# Side-chain changes in an antibody Fv against a helix-turn-helix protein

The target was a helix-turn-helix domain-containing protein from Amycolatopsis.

Target sequence: MTGSPWMTLQETAAYLRMHVRTIQKKALEYDRSNGKSGLKNMQPSGPDGKRLVHIDDANRWMDKQPPSRGIRRFSVAS

Starting Fv, numbered sequentially along each chain: VH: QVQLVQSGAEVKKPGASVKVSCRASGYTFKRSVFSWVRQAPGQGLEWMGWINPLFNDTDYSQKLQGRVTMTTDTSTNTVYMELRTLQSDDTAVYYCARSSGPYLEIWGGEDKRVWGQGTTVTVSS VL: DVVMTQSPLSLPVTLGQPASISCRSSQSVLHTPLGSILNWFQQGPGQSPRRLIYKNPNRASGVPDRFSGSGSGTDFTLKISRVEAEDVGVYYCMQDFSSPQTFGGGTKVEIK

The two are predicted to dock like this:
């Protein structure tokens, strides 16, 4: 880690290899669900400011996603 | 240890389609993103697109948008790339490559950028 | 799109001597937590590309320590401290920060 652990939504999308729209949708879900679901984020400059995602929160969010619960999509037997 | 094994060489006529497969084998890991890259004879590497199946996110090069489709089959750990309306300048070696994107680069693991052996597609009349 | 510019295009080298390849991106590829998302690949004659450096300057597993990456942001260098015969081939830089992924044009390394 060469700098701050906080990522812009664009940086989060690059980190997770998803569209920025997908990341934005999941960030908004967090607001709308009062933190029950979606991607945890903050807006340190207020509600019109940029959203930031802590890299640890991105990692925790990814750990909860399918297919880790039922389907091995890219896993192989060795 | 991860291996990507691609389907065999193809010879096609202009206007046809080709579907190249790429089967992953080796270690189990939680997430992978697949990219396809092609290389025309004597030329450099050209990115075609990537697929992340988690939310069905794909991105294709603008040059190939409309002619390329990438899919996965989870029952066989296989990624497919289909290129339609082939022309002679689509003659190339087609490579699949796997990475879990930058996410795994922080966490480590064996899934770093790995390339398949390549599939030669020749388009001629 | 991020344009990757490599130089030189052709690099004849003497066995045992150092070699240096430059790669410049048209935009920064610096990720705030991760560093520069810049990779180096080597492609030997008739072979698939293989990775040398990922998330510059990290050396991929199994890559000899005579290969090293340096630079940040937009300007990057791959160095081979002592060129060996097996190092011939074409070297590509590639940015993986933003889609589309883009490659440099390649640098052909050959023994003179």
């Amino acid at each position: 880690m060469t700098g701050s652990p906080w990522m812009t939504l664009q940086e989060t999308a690059a980190y997770l290899r998803m569209h920025v729209r997908t990341i934005q949708k999941k960030a908004l879900e967090y607001d709308r669900s009062n933190g029950k679901s979606g991607l945890k984020n903050m807006q340190p400059s207020g509600p019109d400011g940029k959203r930031l995602v802590h890299i640890d929160d991105a990692n925790r969010w990814m750990d909860k996603q399918p297919p880790s619960r039922g389907i091995r999509r890219f896993s192989v037997a060795s | 240890q991860v291996q990507l094994v691609q389907s065999g060489a193809e010879v096609k006529k202009p206007g046809a389609s080709v579907k190249v497969s790429c089967r992953a084998s080796g270690y189990t890991f939680k997430r992978s993103v697949f990219s396809w890259v092609r290389q025309a004879p004597g030329q450099g590497l050209e990115w075609m697109g990537w697929i992340n199946p988690l939310f069905n996110d794909t991105d294709y090069s603008q040059k190939l948008q409309g002619r390329v489709t990438m899919t996965t089959d989870t029952s066989t750990n296989t990624v497919y790339m289909e290129l339609r309306t082939l022309q002679s300048d689509d003659t190339a070696v087609y490579y699949c490559a796997r990475s879990s994107g930058p996410y795994l680069e922080i966490w480590g693991g064996e899934d770093k950028r790995v390339w398949g052996q390549g599939t030669t597609v020749t388009v001629s009349s | 799109d991020v344009v990757m510019t490599q130089s030189p295009l052709s690099l004849p080298v003497t066995l045992g001597q150092p070699a240096s390849i430059s790669c410049r991106s048209s935009q920064s590829v610096l990720h705030t937590p991760l560093g520069s998302i810049l990779n180096w690949f080597q492609q030997g004659p008739g072979q698939s590309p293989r990775r040398l450096i990922y998330k510059n300057p990290n050396r991929a597993s199994g890559v000899p320590d005579r290969f090293s990456g340096s630079g940040s942001g937009t300007d990057f260098t791959l160095k081979i401290s002592r060129v060996e015969a097996e190092d011939v081939g074409v070297y590509y830089c590639m940015q993986d920060f933003s889609s589309p992924q883009t490659f440099g044009g390649g640098t052909k390394v050959e023994i003179k």

All structures and outcomes here were computed rather than measured, so every effect on binding is a prediction.

## The light-chain loops and CDR-H2

Step 1. Carrying heavy N52V, light P33R and light F97Y, the binder was predicted to attach far less firmly. Heavy N52 had hydrogen-bonded to the backbone of target L16 and R17, which a valine side chain cannot do. Light P33 had nestled against target M1, P5, M7 and I55, a nonpolar patch probably ill suited to arginine, and light F97 had rested on target E11. The variant could not be placed reliably, and no single change could be blamed.

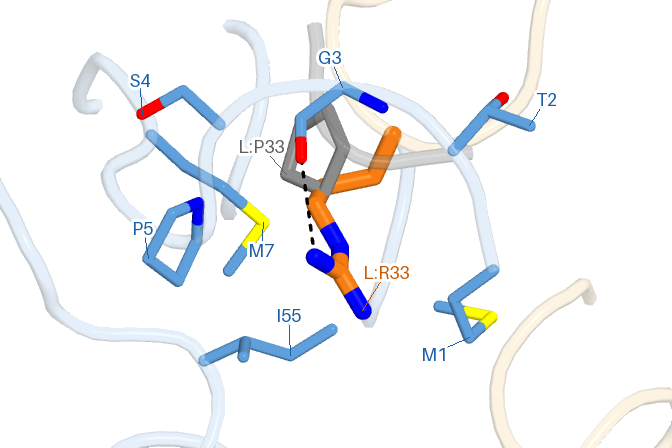
Light P33R, with the old side chain in gray, the new one in orange and target residues including M1, P5, M7 and I55 in blue. These views use one predicted model apiece and draw its polar contacts as dashes; the text counts only contacts that most of the models share.

Step 2. Predicted affinity for the variant with light T32H and light D96Y fell sharply. Light T32 had hydrogen-bonded to target E11, and light D96 had formed a salt bridge with target R17. Crowding the first site and removing the charge at the second were plausible costs, but the model gave no dependable pose to check them against.

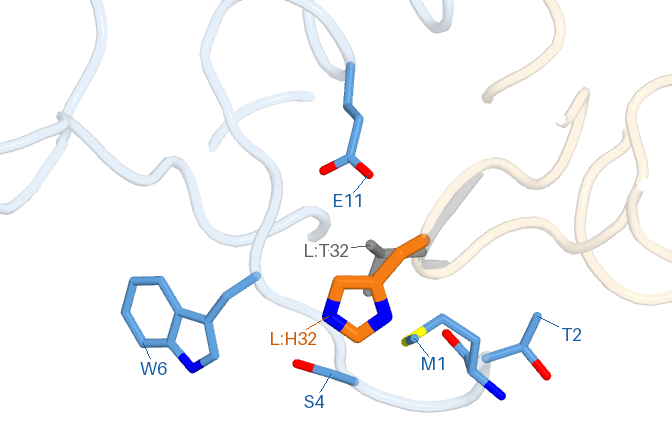
Light T32H near target S4, W6 and E11.

Step 3. In terms of modelled binding, heavy F55M was an improvement over the starting design. The phenylalanine had lain against target M18, T22, K26 and W61, and methionine kept all of these but T22. Elsewhere, heavy P102 gained contact with target L16, while target Y15 lost its backbone hydrogen bond to heavy Y103 and its contact with heavy I106. A flexible nonpolar chain may have fitted better than a rigid ring, although the contacts did not clearly explain the gain. This variant became the parent sequence, on which further changes were made.

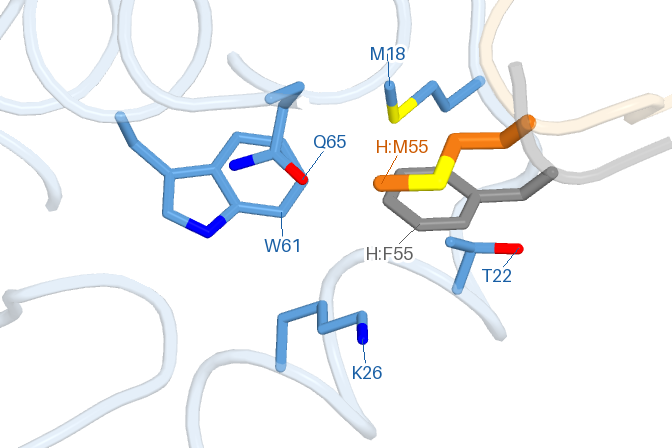
Heavy F55M among target M18, T22, K26 and W61.

## CDR-H3 and the target segment from Y15 to R17

Step 4. In the computational screen, heavy S99T was predicted to weaken binding. The serine had only grazed target R17, and threonine made no lasting contact with the target. Heavy P102 also came away from target L16, so the added methyl group may have acted indirectly, through the shape of the loop.

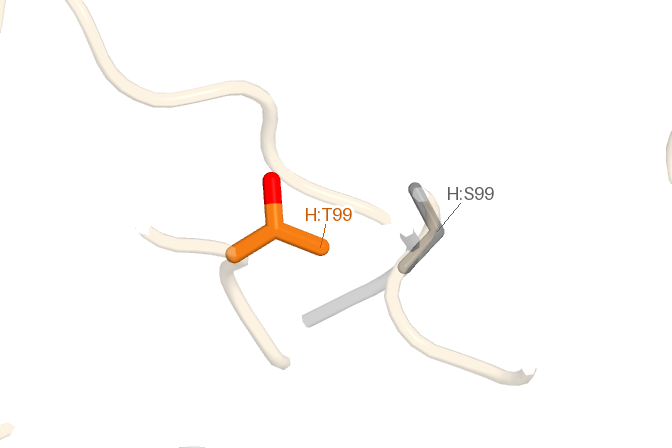
Heavy S99T, with the old binder laid onto the new pose and no target residue near enough to draw.

Step 5. Relative to the parent sequence, heavy Y103M seemed to disfavor complex formation in the model. The tyrosine had leaned on target M62, whereas methionine lay against target Y15 instead. In this version of the loop that was apparently a poor exchange, and the tyrosine stayed.

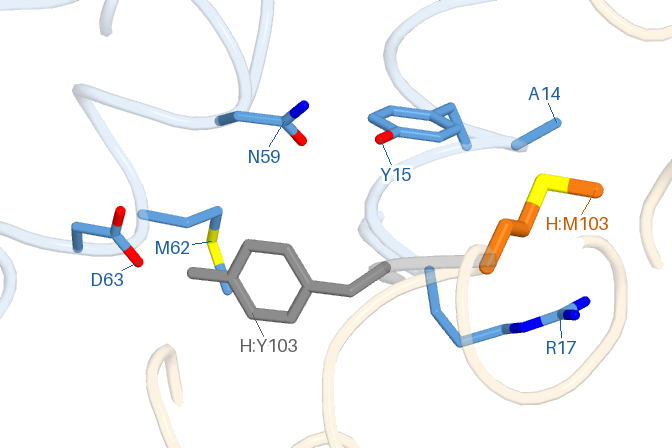
Heavy Y103M with target Y15, N59, M62 and D63.

Step 6. With heavy G101P and heavy P102Y, the binder was expected to attach more firmly. Heavy G101 had merely brushed target Y15 and R17, while heavy P102 had sat against target L16 and R17. The pose shifted, and the new proline took over the contact with target L16. Heavy Y102 lay against target Y15 and R17, with a backbone-to-backbone hydrogen bond to the former and a hydrogen bond to the latter.

Replacing glycine with proline may have stiffened the loop, while tyrosine offered both a broad ring and a polar tip. Neither change was tested alone, and both entered the parent sequence.

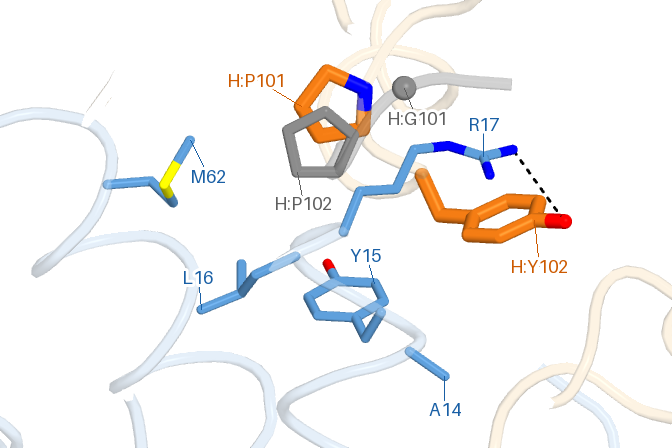
Heavy G101P and P102Y beside target Y15, L16, R17 and M62, with the old binder laid onto the new pose.

## Where CDR-H3 and CDR-L1 meet the target

Step 7. Predicted affinity for the variant with heavy I106Q and light L34N dropped steeply. Heavy I106 had scarcely reached target Y15, and the glutamine now hydrogen-bonded to it. Light N34 touched the same tyrosine, as the leucine had, and light H31 joined in. These contacts did not explain the loss. Possibly the polar amides cost more to strip of water than they repaid beside an aromatic ring.

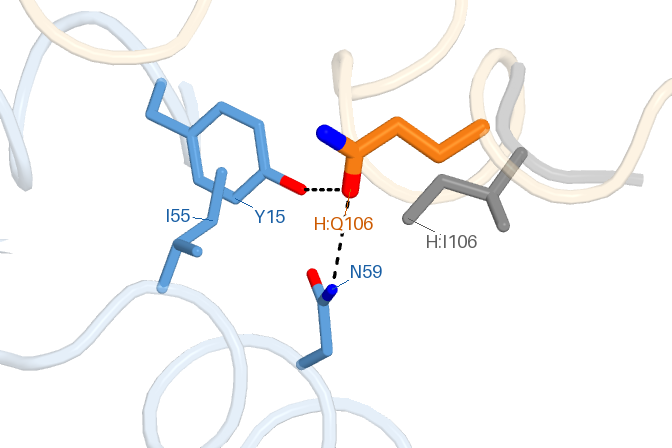
Heavy I106Q near target Y15, I55 and N59.

Step 8. For computed binding, the combination of heavy Y102K, light P33E and light L34F was a large setback from the parent sequence. No trustworthy pose emerged, leaving only the old contacts as a guide. Lysine removed the ring that had lain on target Y15 and R17, glutamate put a charge where proline had met target M1, M7 and I55, and phenylalanine added bulk where leucine had met target Y15. Any of these could have contributed.

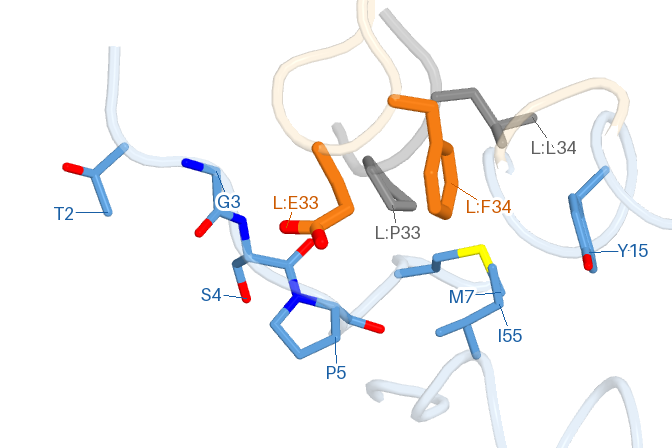
Light P33E and L34F with target P5, M7, Y15 and I55.

## CDR-H3 between target R17 and D63

Step 9. In the screen, heavy S99I was predicted to leave binding about unchanged, and it was not kept. The serine, which by then hydrogen-bonded to target R17, gave way to an isoleucine that rested against that residue. Heavy Y103 gained contact with target L16 but lost target N59 and its hydrogen bond to target D63. These exchanges may have cancelled out. Threonine had fared worse here, but in a loop with different residues at heavy 101 and 102.

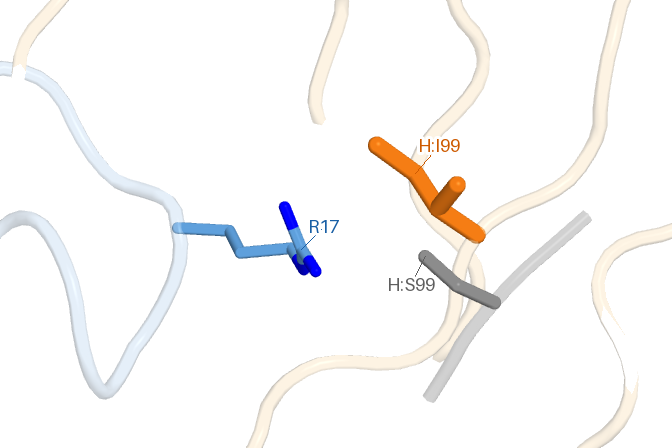
Heavy S99I beside target R17.

Step 10. Relative to the parent sequence, heavy Y103M, heavy W107R and light P33V together were predicted to favor complex formation. Heavy Y103 had contacted target Y15, N59 and M62 and hydrogen-bonded to target D63. Methionine lost that bond but kept the packing and extended it to target L16. Heavy W107 had no stable contact in the parent sequence, whereas arginine formed a salt bridge with target D63.

Light V33 lay on target P5 and M7, giving up the proline's contacts with target M1 and I55 and its backbone bond to target T2. Elsewhere, heavy R31 bonded to the backbone of target Q65, and heavy P101 reached target M62.

Heavy Y103M had been unfavorable alone in step 5. Here the remodelled loop, or the arginine taking over target D63, may have accommodated it, though the credit could not be divided. All three changes passed into the parent sequence.

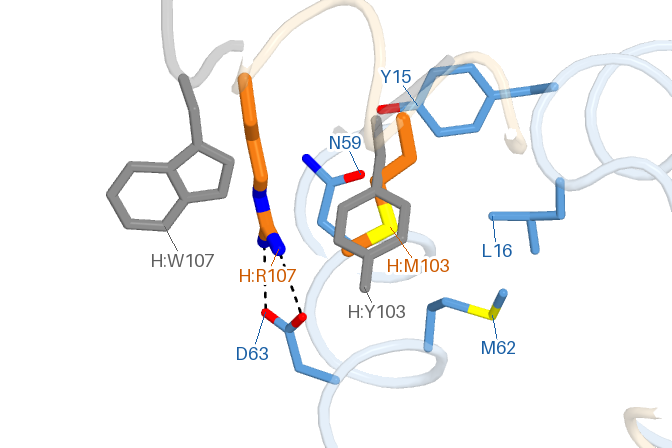
Heavy Y103M and W107R with target Y15, L16, N59, M62 and D63.

## The heavy chain around target R17 and H19

Step 11. Carrying heavy S100V, the binder was predicted to attach about as firmly as before. Both residues hydrogen-bonded to target R17 through their own backbone, which probably explained the tolerance. Heavy K30 lost touch with target P67, and heavy P101 with target M62, at no evident cost. The serine was retained.

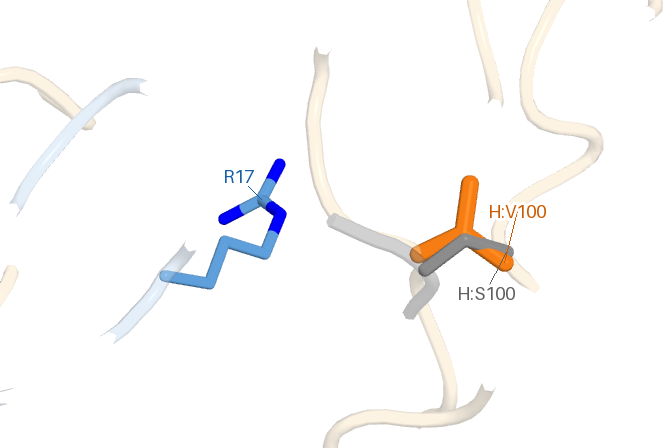
Heavy S100V beside target R17.

Step 12. Predicted affinity for the heavy T58S variant stayed about the same. Threonine and serine each only skimmed target H19, so the methyl group seemed to matter little. Contacts of heavy M55 with target K26 and heavy P101 with target M62 lapsed, and the change was not adopted.

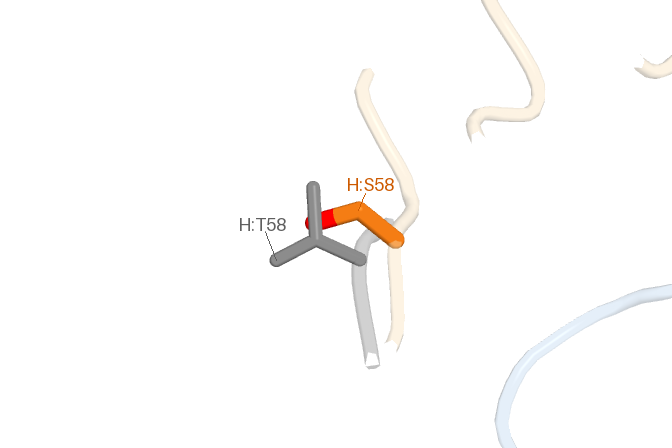
Heavy T58S, with no target residue close enough to show.

Step 13. In terms of modelled binding, heavy S99H, S100D and Y102G together fell far behind the parent sequence. Histidine hardly reached target R17, against which the serine had rested, while aspartate kept the backbone bond to it. Glycine gave up the tyrosine's hydrogen bonds and nearly all its packing with target Y15 and R17.

As the pose shifted, heavy W50 met target R17 and heavy N52 bonded to the backbone of target L16, but heavy R31 lost its bond to target M62 and heavy M103 left target L16. Removing the ring was a likely cost, consistent with step 8, although neither step isolated it.

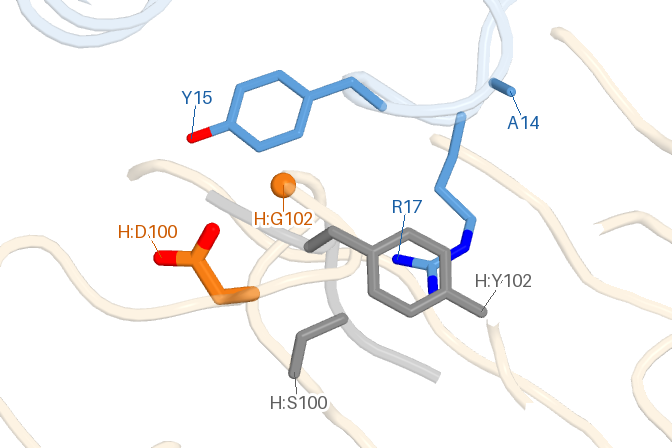
Heavy Y102G and S100D near target A14, Y15 and R17.

## CDR-H1, CDR-H2 and polar contacts of the light chain

Step 14. In the screen, heavy R31K, heavy L54R and light T32S were predicted to leave binding much as it was. Lysine lost the arginine's hydrogen bonds to the backbone of target M62 and Q65. Heavy R54 bonded to the backbone of target Q65, in place of leucine's packing against target M18, M62 and Q65, and heavy M55 moved from target K26 and W61 to M62 and Q65.

Light S32 kept the bonds to target E11 and traded contact with target S4 for a bond to the backbone of target W6. Neighboring residues seemed to compensate for one another, and the parent sequence stood.

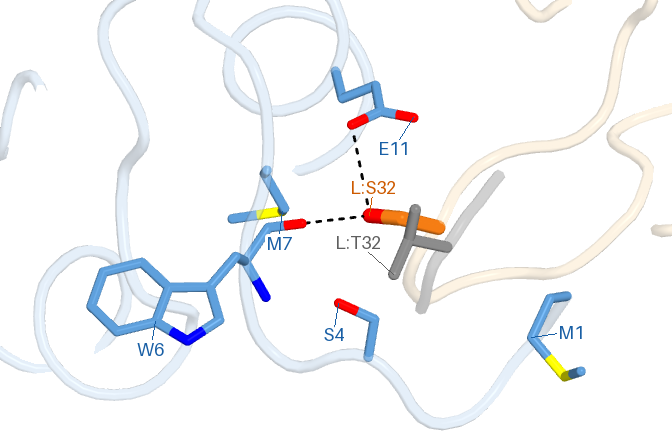
Light T32S with target S4, W6, M7 and E11.

Step 15. Relative to the parent sequence, heavy D57H, heavy S100N and light D96R seemed to disfavor the modelled complex strongly. Histidine touched target M18 but lost the aspartate's hydrogen bonds to target T22 and the backbone of target H19. Heavy N100 lost the backbone bond to target R17, and light R96 replaced a salt bridge to that arginine with a nearby like charge. Heavy R31 also lost its bonds and heavy K30 its packing, while heavy W50 and M55 gained contacts. Charge repulsion was a plausible cause, but not the only candidate.

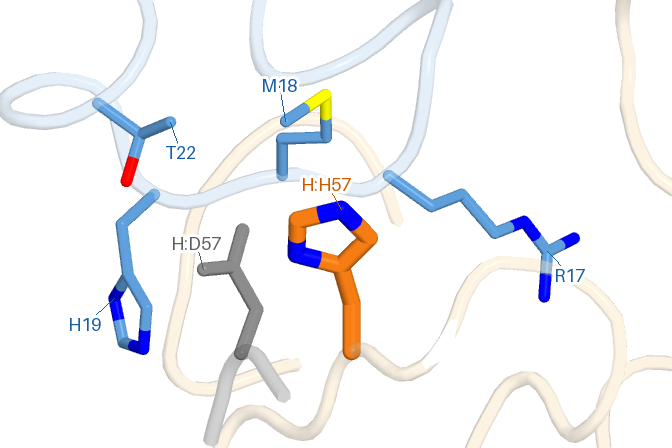
Heavy D57H among target R17, M18, H19 and T22.

Step 16. With heavy T28I, the binder was expected to hold the target with about equal firmness. Threonine had made no persistent contact, whereas isoleucine reached target I71 and F74. This nonpolar contact near the target's C-terminus may have been too peripheral to matter, and the change was not carried forward.

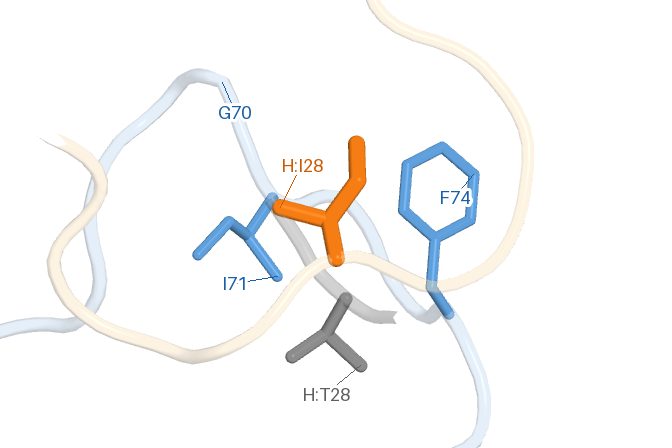
Heavy T28I near target G70, I71 and F74.

## The whole interface

The best design was the one from step 10, with heavy F55M, G101P, P102Y, Y103M and W107R and light P33V. It was predicted to bind far better than the starting Fv, and its interface was modelled with confidence.

Final sequence: VH: QVQLVQSGAEVKKPGASVKVSCRASGYTFKRSVFSWVRQAPGQGLEWMGWINPLMNDTDYSQKLQGRVTMTTDTSTNTVYMELRTLQSDDTAVYYCARSSPYMLEIRGGEDKRVWGQGTTVTVSS VL: DVVMTQSPLSLPVTLGQPASISCRSSQSVLHTVLGSILNWFQQGPGQSPRRLIYKNPNRASGVPDRFSGSGSGTDFTLKISRVEAEDVGVYYCMQDFSSPQTFGGGTKVEIK

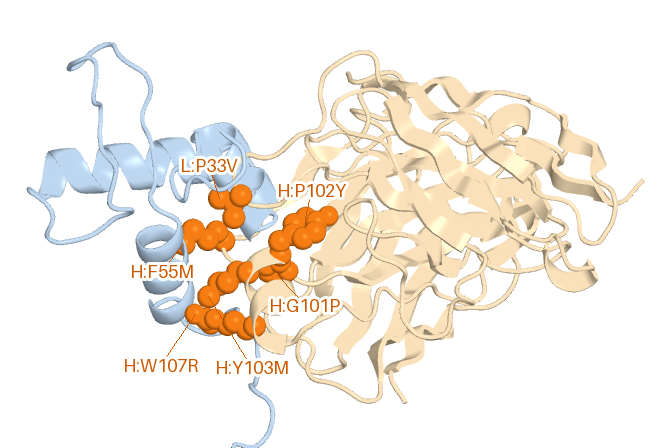
The whole final complex, with the target in pale blue, the binder in pale orange and the side chains that differ from the start as orange spheres.

The predictions favored a binder built around target Y15, L16 and R17. That meant an acidic residue at light 96 to pair with the arginine, a backbone hydrogen bond from heavy 100, proline and tyrosine at heavy 101 and 102, and a nonpolar leucine at light 34. Toward target M62 and D63, they favored a flexible methionine at heavy 103 accompanied by a positive charge at heavy 107.

Around this center, the preferred design had methionine at heavy 55 against target M18 and W61, and hydrogen-bonding asparagine and aspartate at heavy 52 and 57. A small hydroxyl side chain at light 32 suited target E11, and a compact nonpolar one at light 33 suited target P5 and M7.

The largest predicted losses all came from combined changes, so the warnings were inferences: avoid a positive charge at light 96, either charge at light 33, loss of the ring at heavy 102, and polar amides at heavy 106 and light 34 together. An added contact was not enough in itself to improve predicted binding.